# Side-chain replacements in a minibinder against a Sphingomonadales outer membrane protein

The target is an outer membrane protein from Sphingomonadales, or possibly one domain of it.

Target sequence: MKKALVASLVAMTVATPALAADFTGFRVAGTVGLADENFLGDDAFTYGVNVGYDRAYGNLIAGVTAEFQESGETGYGRDLSVAARLGTKVTDTAMVYGLVGYTNQGTEGYAGKLDGVRLGLGAEVAFNEQLFANVEYRYSNYERGAELHQTLVGLGVRF

Starting binder sequence: DDEKRMEMFLSTLSLAAEFVDKLINNDNLTKKDRLRIAVKYGEKFLDKIEDMNPNMPEPAKEYIKTLRKMLKRIKDKLDESDDDDN

Predicted complex (target, then binder):
């Protein structure tokens, strides 16, 4: 069972080395995800858009991202963030990356806006030279001790 | 060619900017209103991606199909909530 899935993934990576993006240029993506605050409770659905730019230095990929997100959970406003990404190609069509960033999370109460730092890990798969998907797990630490864990998936286009 | 790629980038960026503008500049929207806007713009993004990638690989088509199903479930849930509120 799992060997057939692995063989399919390998065949896809071999079949697309000339079509694999170099993971460079401008990108625009939409994301959805789940956020969990450091208090036990319900996950919050999040959704948003990001734009970024990447450059390749051999197998290394470095870039920056600006992101806007909203949450369906009462009490949380919009999230605006910027991040630097650094990653490496693991196949001709896949890369893994880490990120560090700054986030400003609005609130719907009198608490105002909270500044935070963000760390994350992700993987990105190119479907072709332009179209990609990613999965990202990230942690944000805000003023007043608020912590947020997020898992996101995205679909985007490179230019 | 580079001119067409830049045009497609700017057009796609403009769609993202419209989405952000509608949410960031309108404090009067409810959570339902914001999510309804997100569904609308999510569908527009998927339409644009398909227009730019008419020959995309089958795994990408299936991923987009799954995303469209998710957007439809959210839209249907929002429509049910409005009926219950009345």
């Amino acid at each position: 069972m799992k060997k057939a899935l692995v063989a399919s993934l390998v065949a896809m990576t071999v079949a697309t080395p000339a079509l694999a993006a170099d993971f460079t240029g401008f990108r625009v993506a939409g994301t959805v995800g789940l956020a969990d605050e450091n208090f036990l409770g319900d996950d919050a659905f999040t959704y948003g858009v990001n734009v970024g730019y990447d450059r390749a230095y051999g197998n290394l990929i470095a870039g920056v991202t600006a992101e806007f997100q909203e949450s369906g959970e009462t009490g949380y406003g919009r999230d605006l963030s910027v991040a630097a990404r650094l990653g490496t190609k693991v196949t001709d069509t896949a890369m893994v990356y880490g990120l560090v960033g700054y986030t400003n999370q609005g609130t719907e109460g009198y608490a105002g806006k909270l500044d935070g730092v963000r760390l994350g890990l992700g993987a990105e798969v190119a479907f072709n030279e332009q179209l990609f998907a990613n999965v990202e797990y990230r942690y944000s630490n805000y003023e007043r001790g608020a912590e947020l864990h997020q898992t996101l998936v995205g679909l985007g286009v490179r230019f | 060619d580079d001119e067409k790629r830049m045009e497609m980038f700017l057009s796609t960026l403009s769609l993202a900017a419209e989405f952000v503008d509608k949410l960031i500049n309108n404090d009067n929207l409810t959570k339902k209103d914001r999510l309804r806007i997100a569904v609308k713009y999510g569908e527009k993004f998927l339409d644009k991606i398909e227009d730019m990638n008419p020959n995309m690989p089958e795994p990408a088509k299936e991923y987009i199909k799954t995303l469209r199903k998710m957007l439809k479930r959210i839209k249907d849930k929002l429509d049910e909530s409005d009926d219950d509120d009345n």

Every structure and outcome below comes from computational prediction rather than laboratory measurement.

1. With F9L + F19Y, predicted affinity falls sharply. In the starting binder, helix 1 places Phe9 against the target's Phe26, Val28, Val51 and Phe159, and Phe19 against its Tyr47, Val49 and Phe68. The mutant has no reliable pose. A smaller side chain or an added hydroxyl could each disturb these largely nonpolar patches, but their effects cannot be separated.

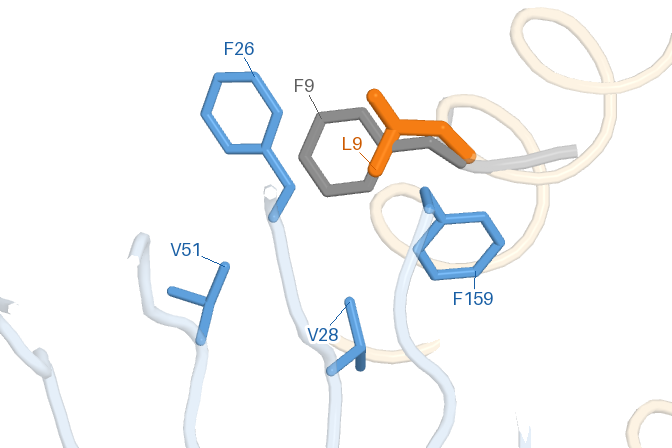
F9L, overlaid on the earlier pose beside target Phe26, Val28, Val51 and Phe159, with the old side chain gray, the new one orange and target residues blue. The close-ups each come from a single predicted structure, whose polar contacts are dashed; some don't hold up in repeat predictions, and the text doesn't count them.

2. P59L + A60G ranks higher and becomes the incumbent. In helix 3, Pro59 only grazes the target's loop residue Phe127, whereas Leu59 packs against it; position 60 meanwhile gives up most of its contact with that ring. Binder Leu23 also reaches target Glu70, and binder Pro57 reaches Asn128. Leucine may cover the ring better, although neither replacement is tested alone.

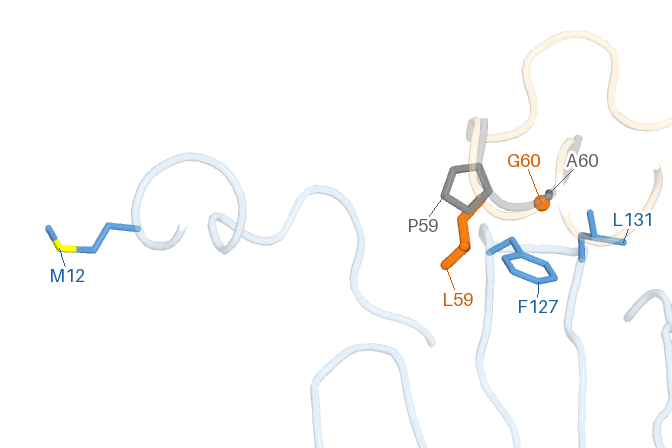
P59L + A60G with target Met12, Phe127 and Leu131.

3. R34I is expected to reduce affinity greatly. Arg34, in binder helix 2, forms a salt bridge with the target's Glu70. Isoleucine cannot pair with a carboxylate, which may be why the mutant finds no dependable binding mode.

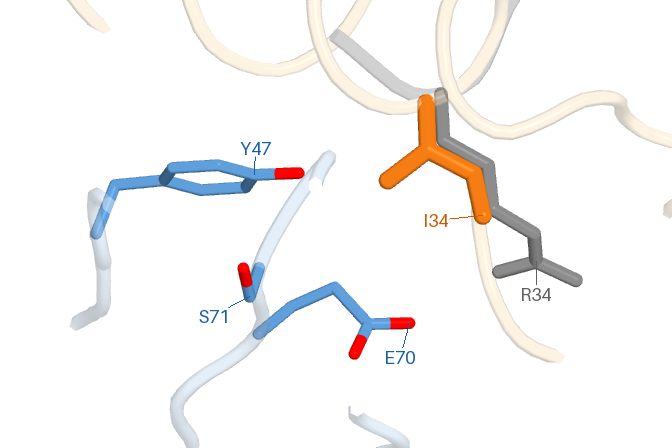
R34I with target Tyr47, Glu70 and Ser71.

4. L23I + G60R ranks far lower. In helix 1, Ile23 retains leucine's contact with target Phe68 but not with Glu70. Arg60 packs against target Phe127 and hydrogen-bonds to its backbone, yet the binder shifts: its Arg5 leaves Phe159 for a salt bridge with Glu129, and its Leu35 and Phe45 lose packing. The new polar contacts apparently fail to compensate.

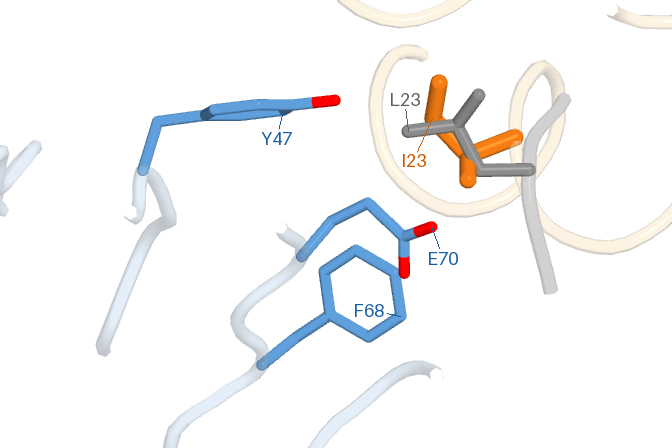
L23I with target Tyr47, Phe68 and Glu70.

5. Predicted affinity falls with R5L. Near the start of helix 1, both arginine and leucine lie against the target's Phe159, but binder Phe9 loses target Val51 and binder Pro57 loses Asn128. Arginine's long chain may suit this exposed end of the interface better, though the local contact does not explain the decline.

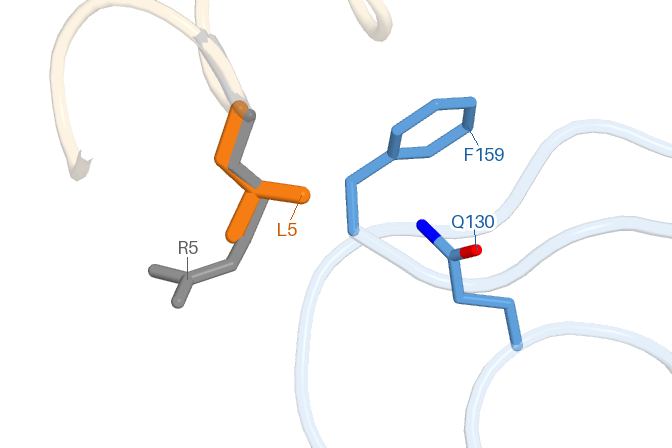
R5L with target Gln130 and Phe159.

6. L35F + M70R is expected to reduce affinity substantially. In helix 2, Phe35 keeps leucine's contacts with target Phe45 and Tyr47 and adds Gly72, but binder Lys31 loses its hydrogen bond to the Ser71 backbone. In helix 3, Met70 rests on target Val32, whereas Arg70 has no stable partner. Either crowding near the loop or lost nonpolar packing could be responsible.

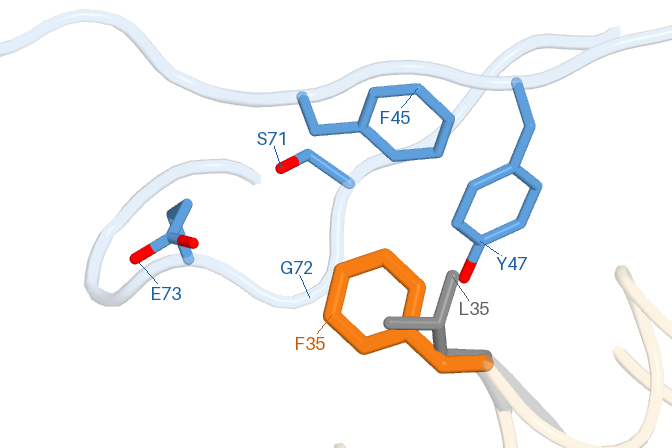
L35F, with the old binder overlaid on the new pose, beside target Phe45, Tyr47, Ser71, Gly72 and Glu73.

7. F9I ranks far below the incumbent, and its placement on the target is uncertain. This replacement isolates binder position 9. Isoleucine is hydrophobic but shorter and branched near the backbone, so it probably cannot span the target's Phe26, Val28, Val51 and Phe159 as the ring does.

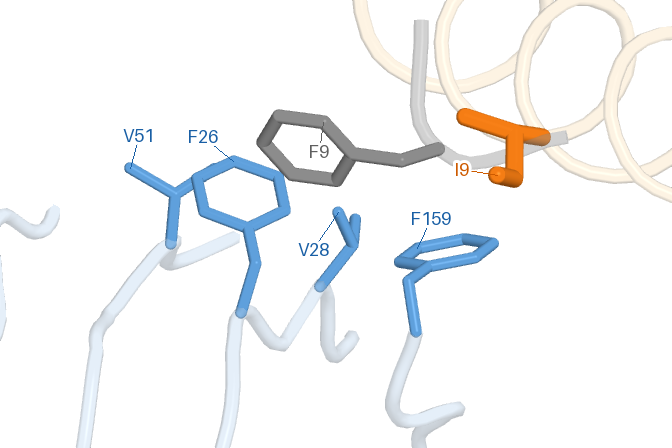
F9I with target Phe26, Val28, Val51 and Phe159.

8. Under L23W, predicted affinity falls steeply. Binder Leu23 fits against the target's Phe68 and Glu70, while the tryptophan mutant yields no trustworthy pose. The indole may be too bulky for this site.

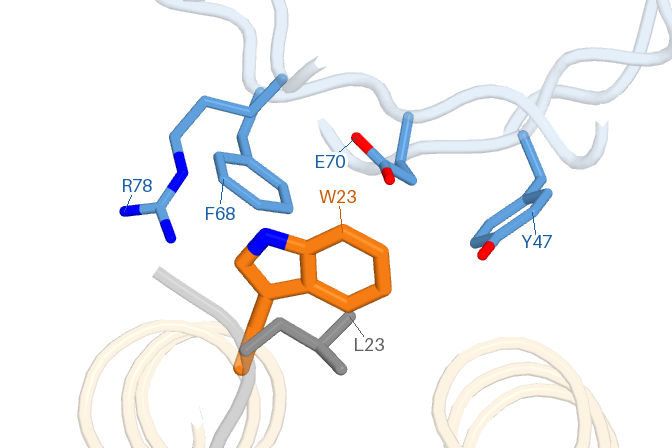
L23W with target Tyr47, Phe68, Glu70 and Arg78.

9. V20L + L23E also ranks far lower, with no well-defined complex. Both original helix 1 residues contact the target's Phe68. Glutamate would bring a negative charge beside that ring and target Glu70, a plausible penalty, but the larger residue at position 20 may contribute.

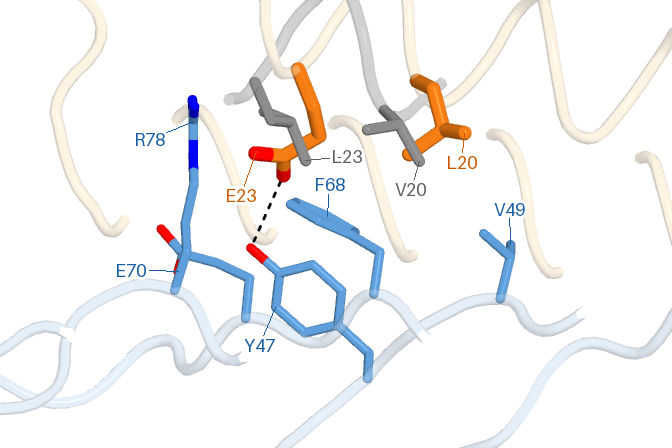
V20L + L23E with target Tyr47, Val49, Phe68, Glu70 and Arg78.

10. Predicted affinity rises with P57T, which is carried forward. Pro57, in the binder loop before helix 3, packs against target Phe127 and Asn128. Thr57 keeps the Phe127 contact and adds a backbone-to-backbone hydrogen bond with it. Proline lacks an amide hydrogen, so freeing this backbone position plausibly explains the gain. Binder Lys31 also forms a salt bridge with target Glu70.

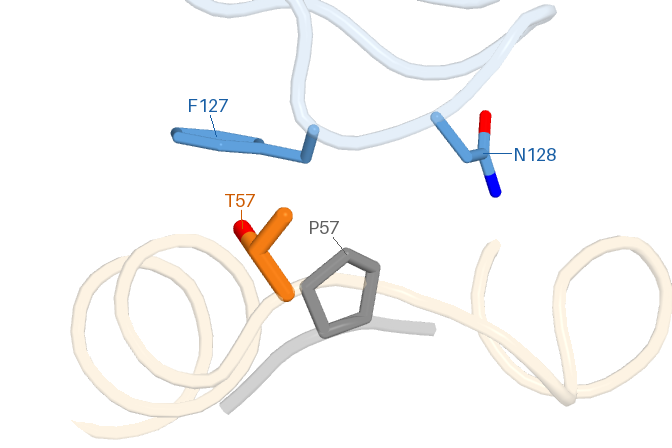
P57T with target Phe127 and Asn128.

11. K31H is expected to reduce affinity severely, and no pose is predicted with confidence. From helix 2, Lys31 pairs with target Glu70, lies against Gly72 and hydrogen-bonds to the backbones of Ser71 and Tyr76. Histidine, shorter and mostly neutral, probably cannot reproduce this network.

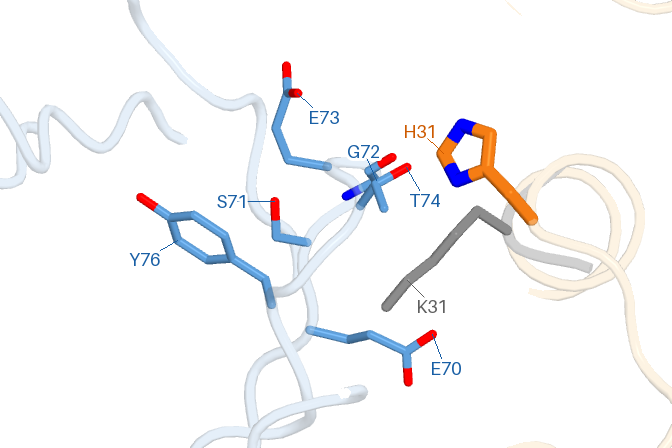
K31H with target Glu70, Ser71, Gly72, Glu73, Thr74 and Tyr76.

12. L46F leaves predicted affinity essentially unchanged and is not retained. In helix 2, Leu46 merely brushes the target's Leu155, while Phe46 packs against it; binder Lys31 loses its salt bridge with Glu70. Extra bulk appears to be tolerated here without net benefit.

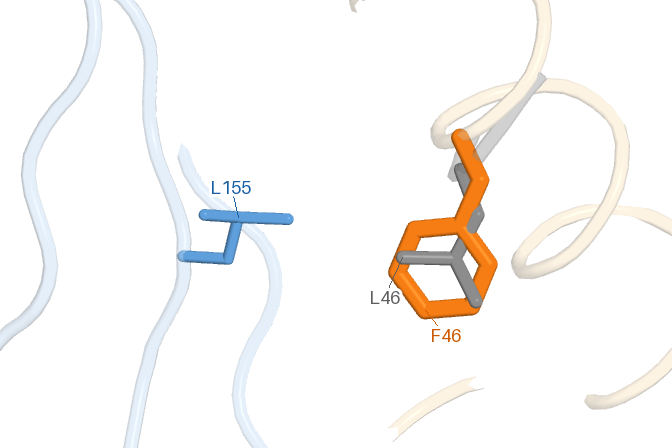
L46F with target Leu155.

13. Y63F + I64Q ranks lower. In helix 3, Phe63 preserves packing with target Phe127, Ala133 and Leu155 and adds Val153, but lacks tyrosine's hydrogen bond to the Gly154 backbone. Gln64 still meets target Leu155, now with a polar side chain. The missing hydroxyl, the poorer hydrophobic match or both may account for the loss.

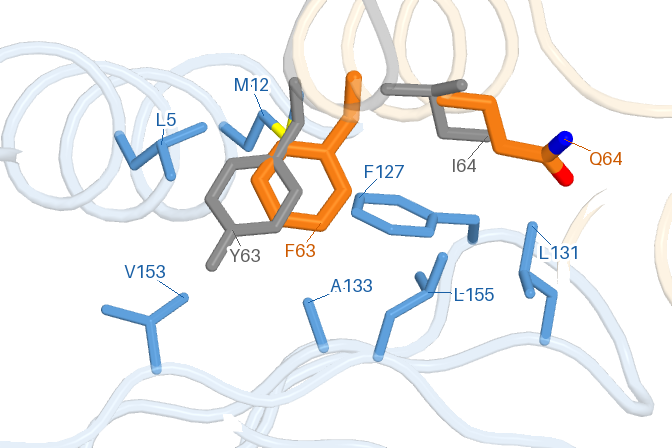
Y63F + I64Q with target residues including Phe127, Ala133, Val153 and Leu155.

14. F9Q brings a large fall in predicted affinity. Gln9 still touches the target's Phe26 and Phe159 but misses Val28 and Val51, and the neighboring binder residues Met8 and Leu13 lose their packing. Together with F9I, this suggests that the site needs the breadth of a nonpolar ring.

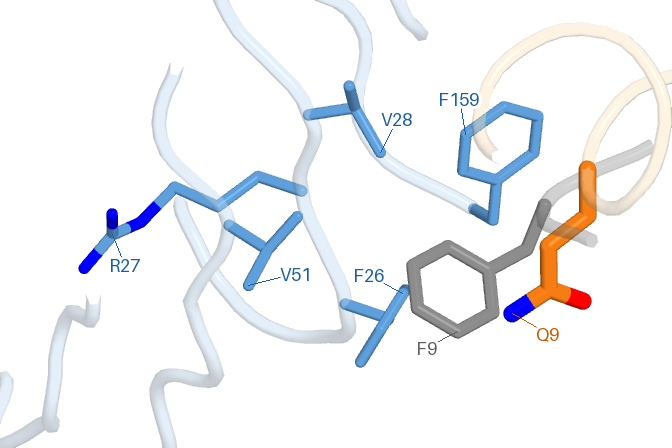
F9Q with target Phe26, Arg27, Val28, Val51 and Phe159.

15. L13F + R34L ranks far beneath the incumbent. In helix 1, Phe13 contacts target Val51 as leucine does. Leu34 still touches target Glu70 but forfeits the salt bridge, and binder Phe19 and Phe45 lose contact with Phe68 and Val28, respectively. The result agrees with R34I in pointing to the lost charge, although L13F may share responsibility.

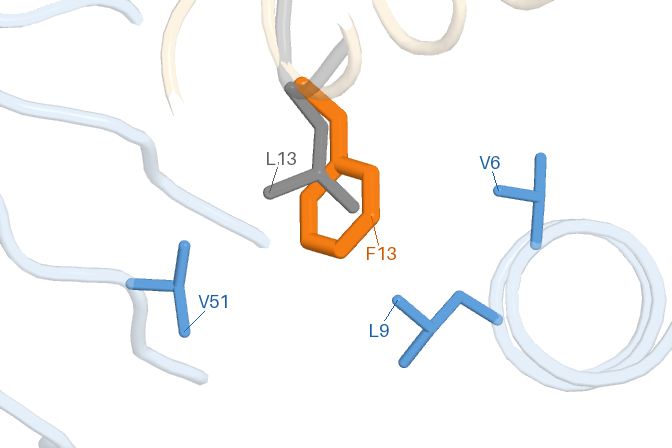
L13F, with the old binder overlaid on the new pose, beside target Val6, Leu9 and Val51.

16. Y63K is expected to reduce affinity. Binder Tyr63 both packs against the target and bonds to its Gly154 backbone, whereas Lys63 makes no persistent contact. The pose shifts, separating binder Met56 from Leu131 and binder Leu67 from Leu155 despite new packing by helix 2. A flexible, charged chain seems ill suited to this nonpolar surface.

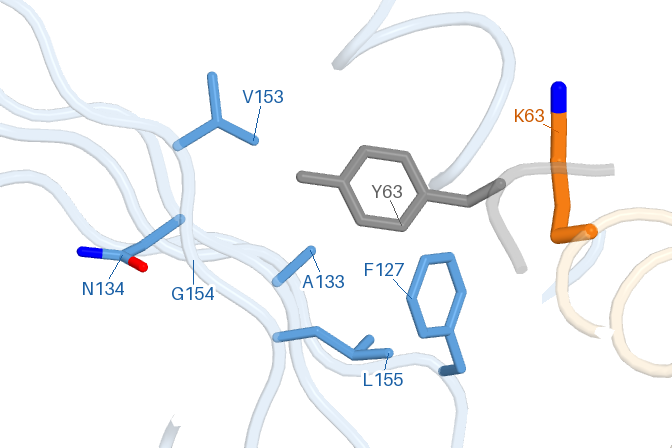
Y63K with target Phe127, Ala133, Asn134, Val153, Gly154 and Leu155.

17. Predicted affinity falls a long way with A38E + L67M. In helix 2, Glu38 keeps alanine's contact with target Tyr47 but approaches the like charge of Glu70, and binder Lys31 loses its bonds to Glu70, Ser71 and Tyr76. In helix 3, Met67 gives up leucine's packing on target Leu155 and only skims Val32 and Val153. Repulsion and lost packing are both credible causes.

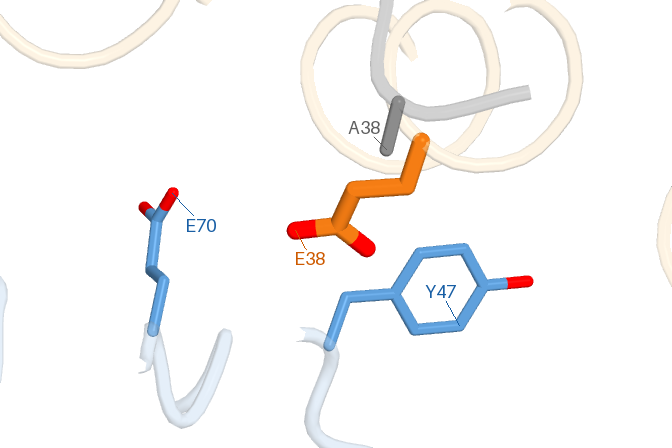
A38E with target Tyr47 and Glu70.

18. I74E ranks higher and becomes the incumbent. In helix 3, Ile74 packs against the target's Phe45, while Glu74 has no lasting target contact. Elsewhere, binder Met56 gains Phe127 and binder Tyr63 packs against Gly154, although Lys31 loses its salt bridge with Glu70. The binder may settle slightly differently, but the contacts do not clearly explain the improvement.

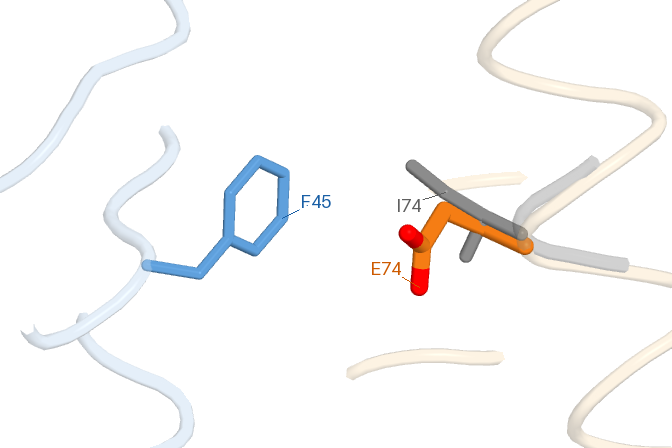
I74E with target Phe45.

The best design carries P57T + P59L + A60G + I74E. It ranks far above the starting binder, and its interface is predicted with confidence.

Final binder sequence: DDEKRMEMFLSTLSLAAEFVDKLINNDNLTKKDRLRIAVKYGEKFLDKIEDMNPNMTELGKEYIKTLRKMLKREKDKLDESDDDDN

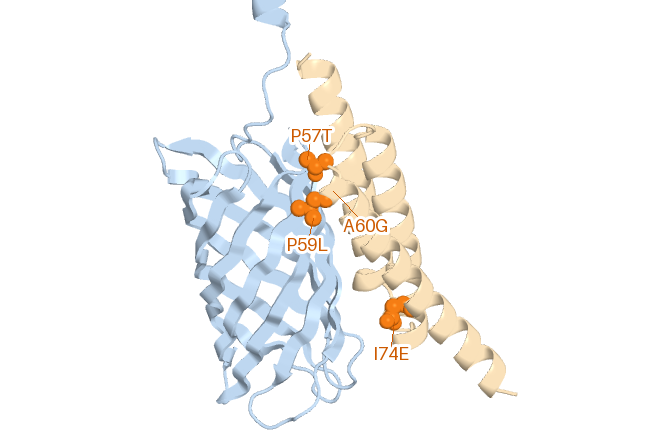
The whole final complex, with the target pale blue, the binder pale orange and side chains that differ from the start as orange spheres.

For this target, the predictions favor broad hydrophobic coverage of the strands, with specific polar contacts at the edges. Binder position 9 is best served by phenylalanine against target Phe26, Val28 and Phe159. Phe19, Val20 and Leu23 cover the patch around target Phe68, where tryptophan at position 23 is strongly disfavored. Tyr63 offers both a ring and a hydroxyl, and joins Ile49, Ile64 and Leu67 on target Leu155.

Near the target's Glu70 and the adjoining loop, the predictions favor long, positively charged side chains at binder positions 31 and 34. Arg34 supplies the salt bridge to Glu70, while Lys31 bonds to the loop backbone and, in the final design, pairs with Glu108. Around target Phe127, they favor a backbone at position 57 that can hydrogen-bond, as with threonine, and the Leu59 and Gly60 combination. Arginine is preferred to leucine at position 5, and glutamate to isoleucine at position 74.

The replacements to avoid are those that shrink Phe9, remove the charge at 31 or 34, or put lysine at 63. Acidic residues at 23 or 38, close to target Glu70, also appear unfavorable, although that evidence comes only from paired replacements.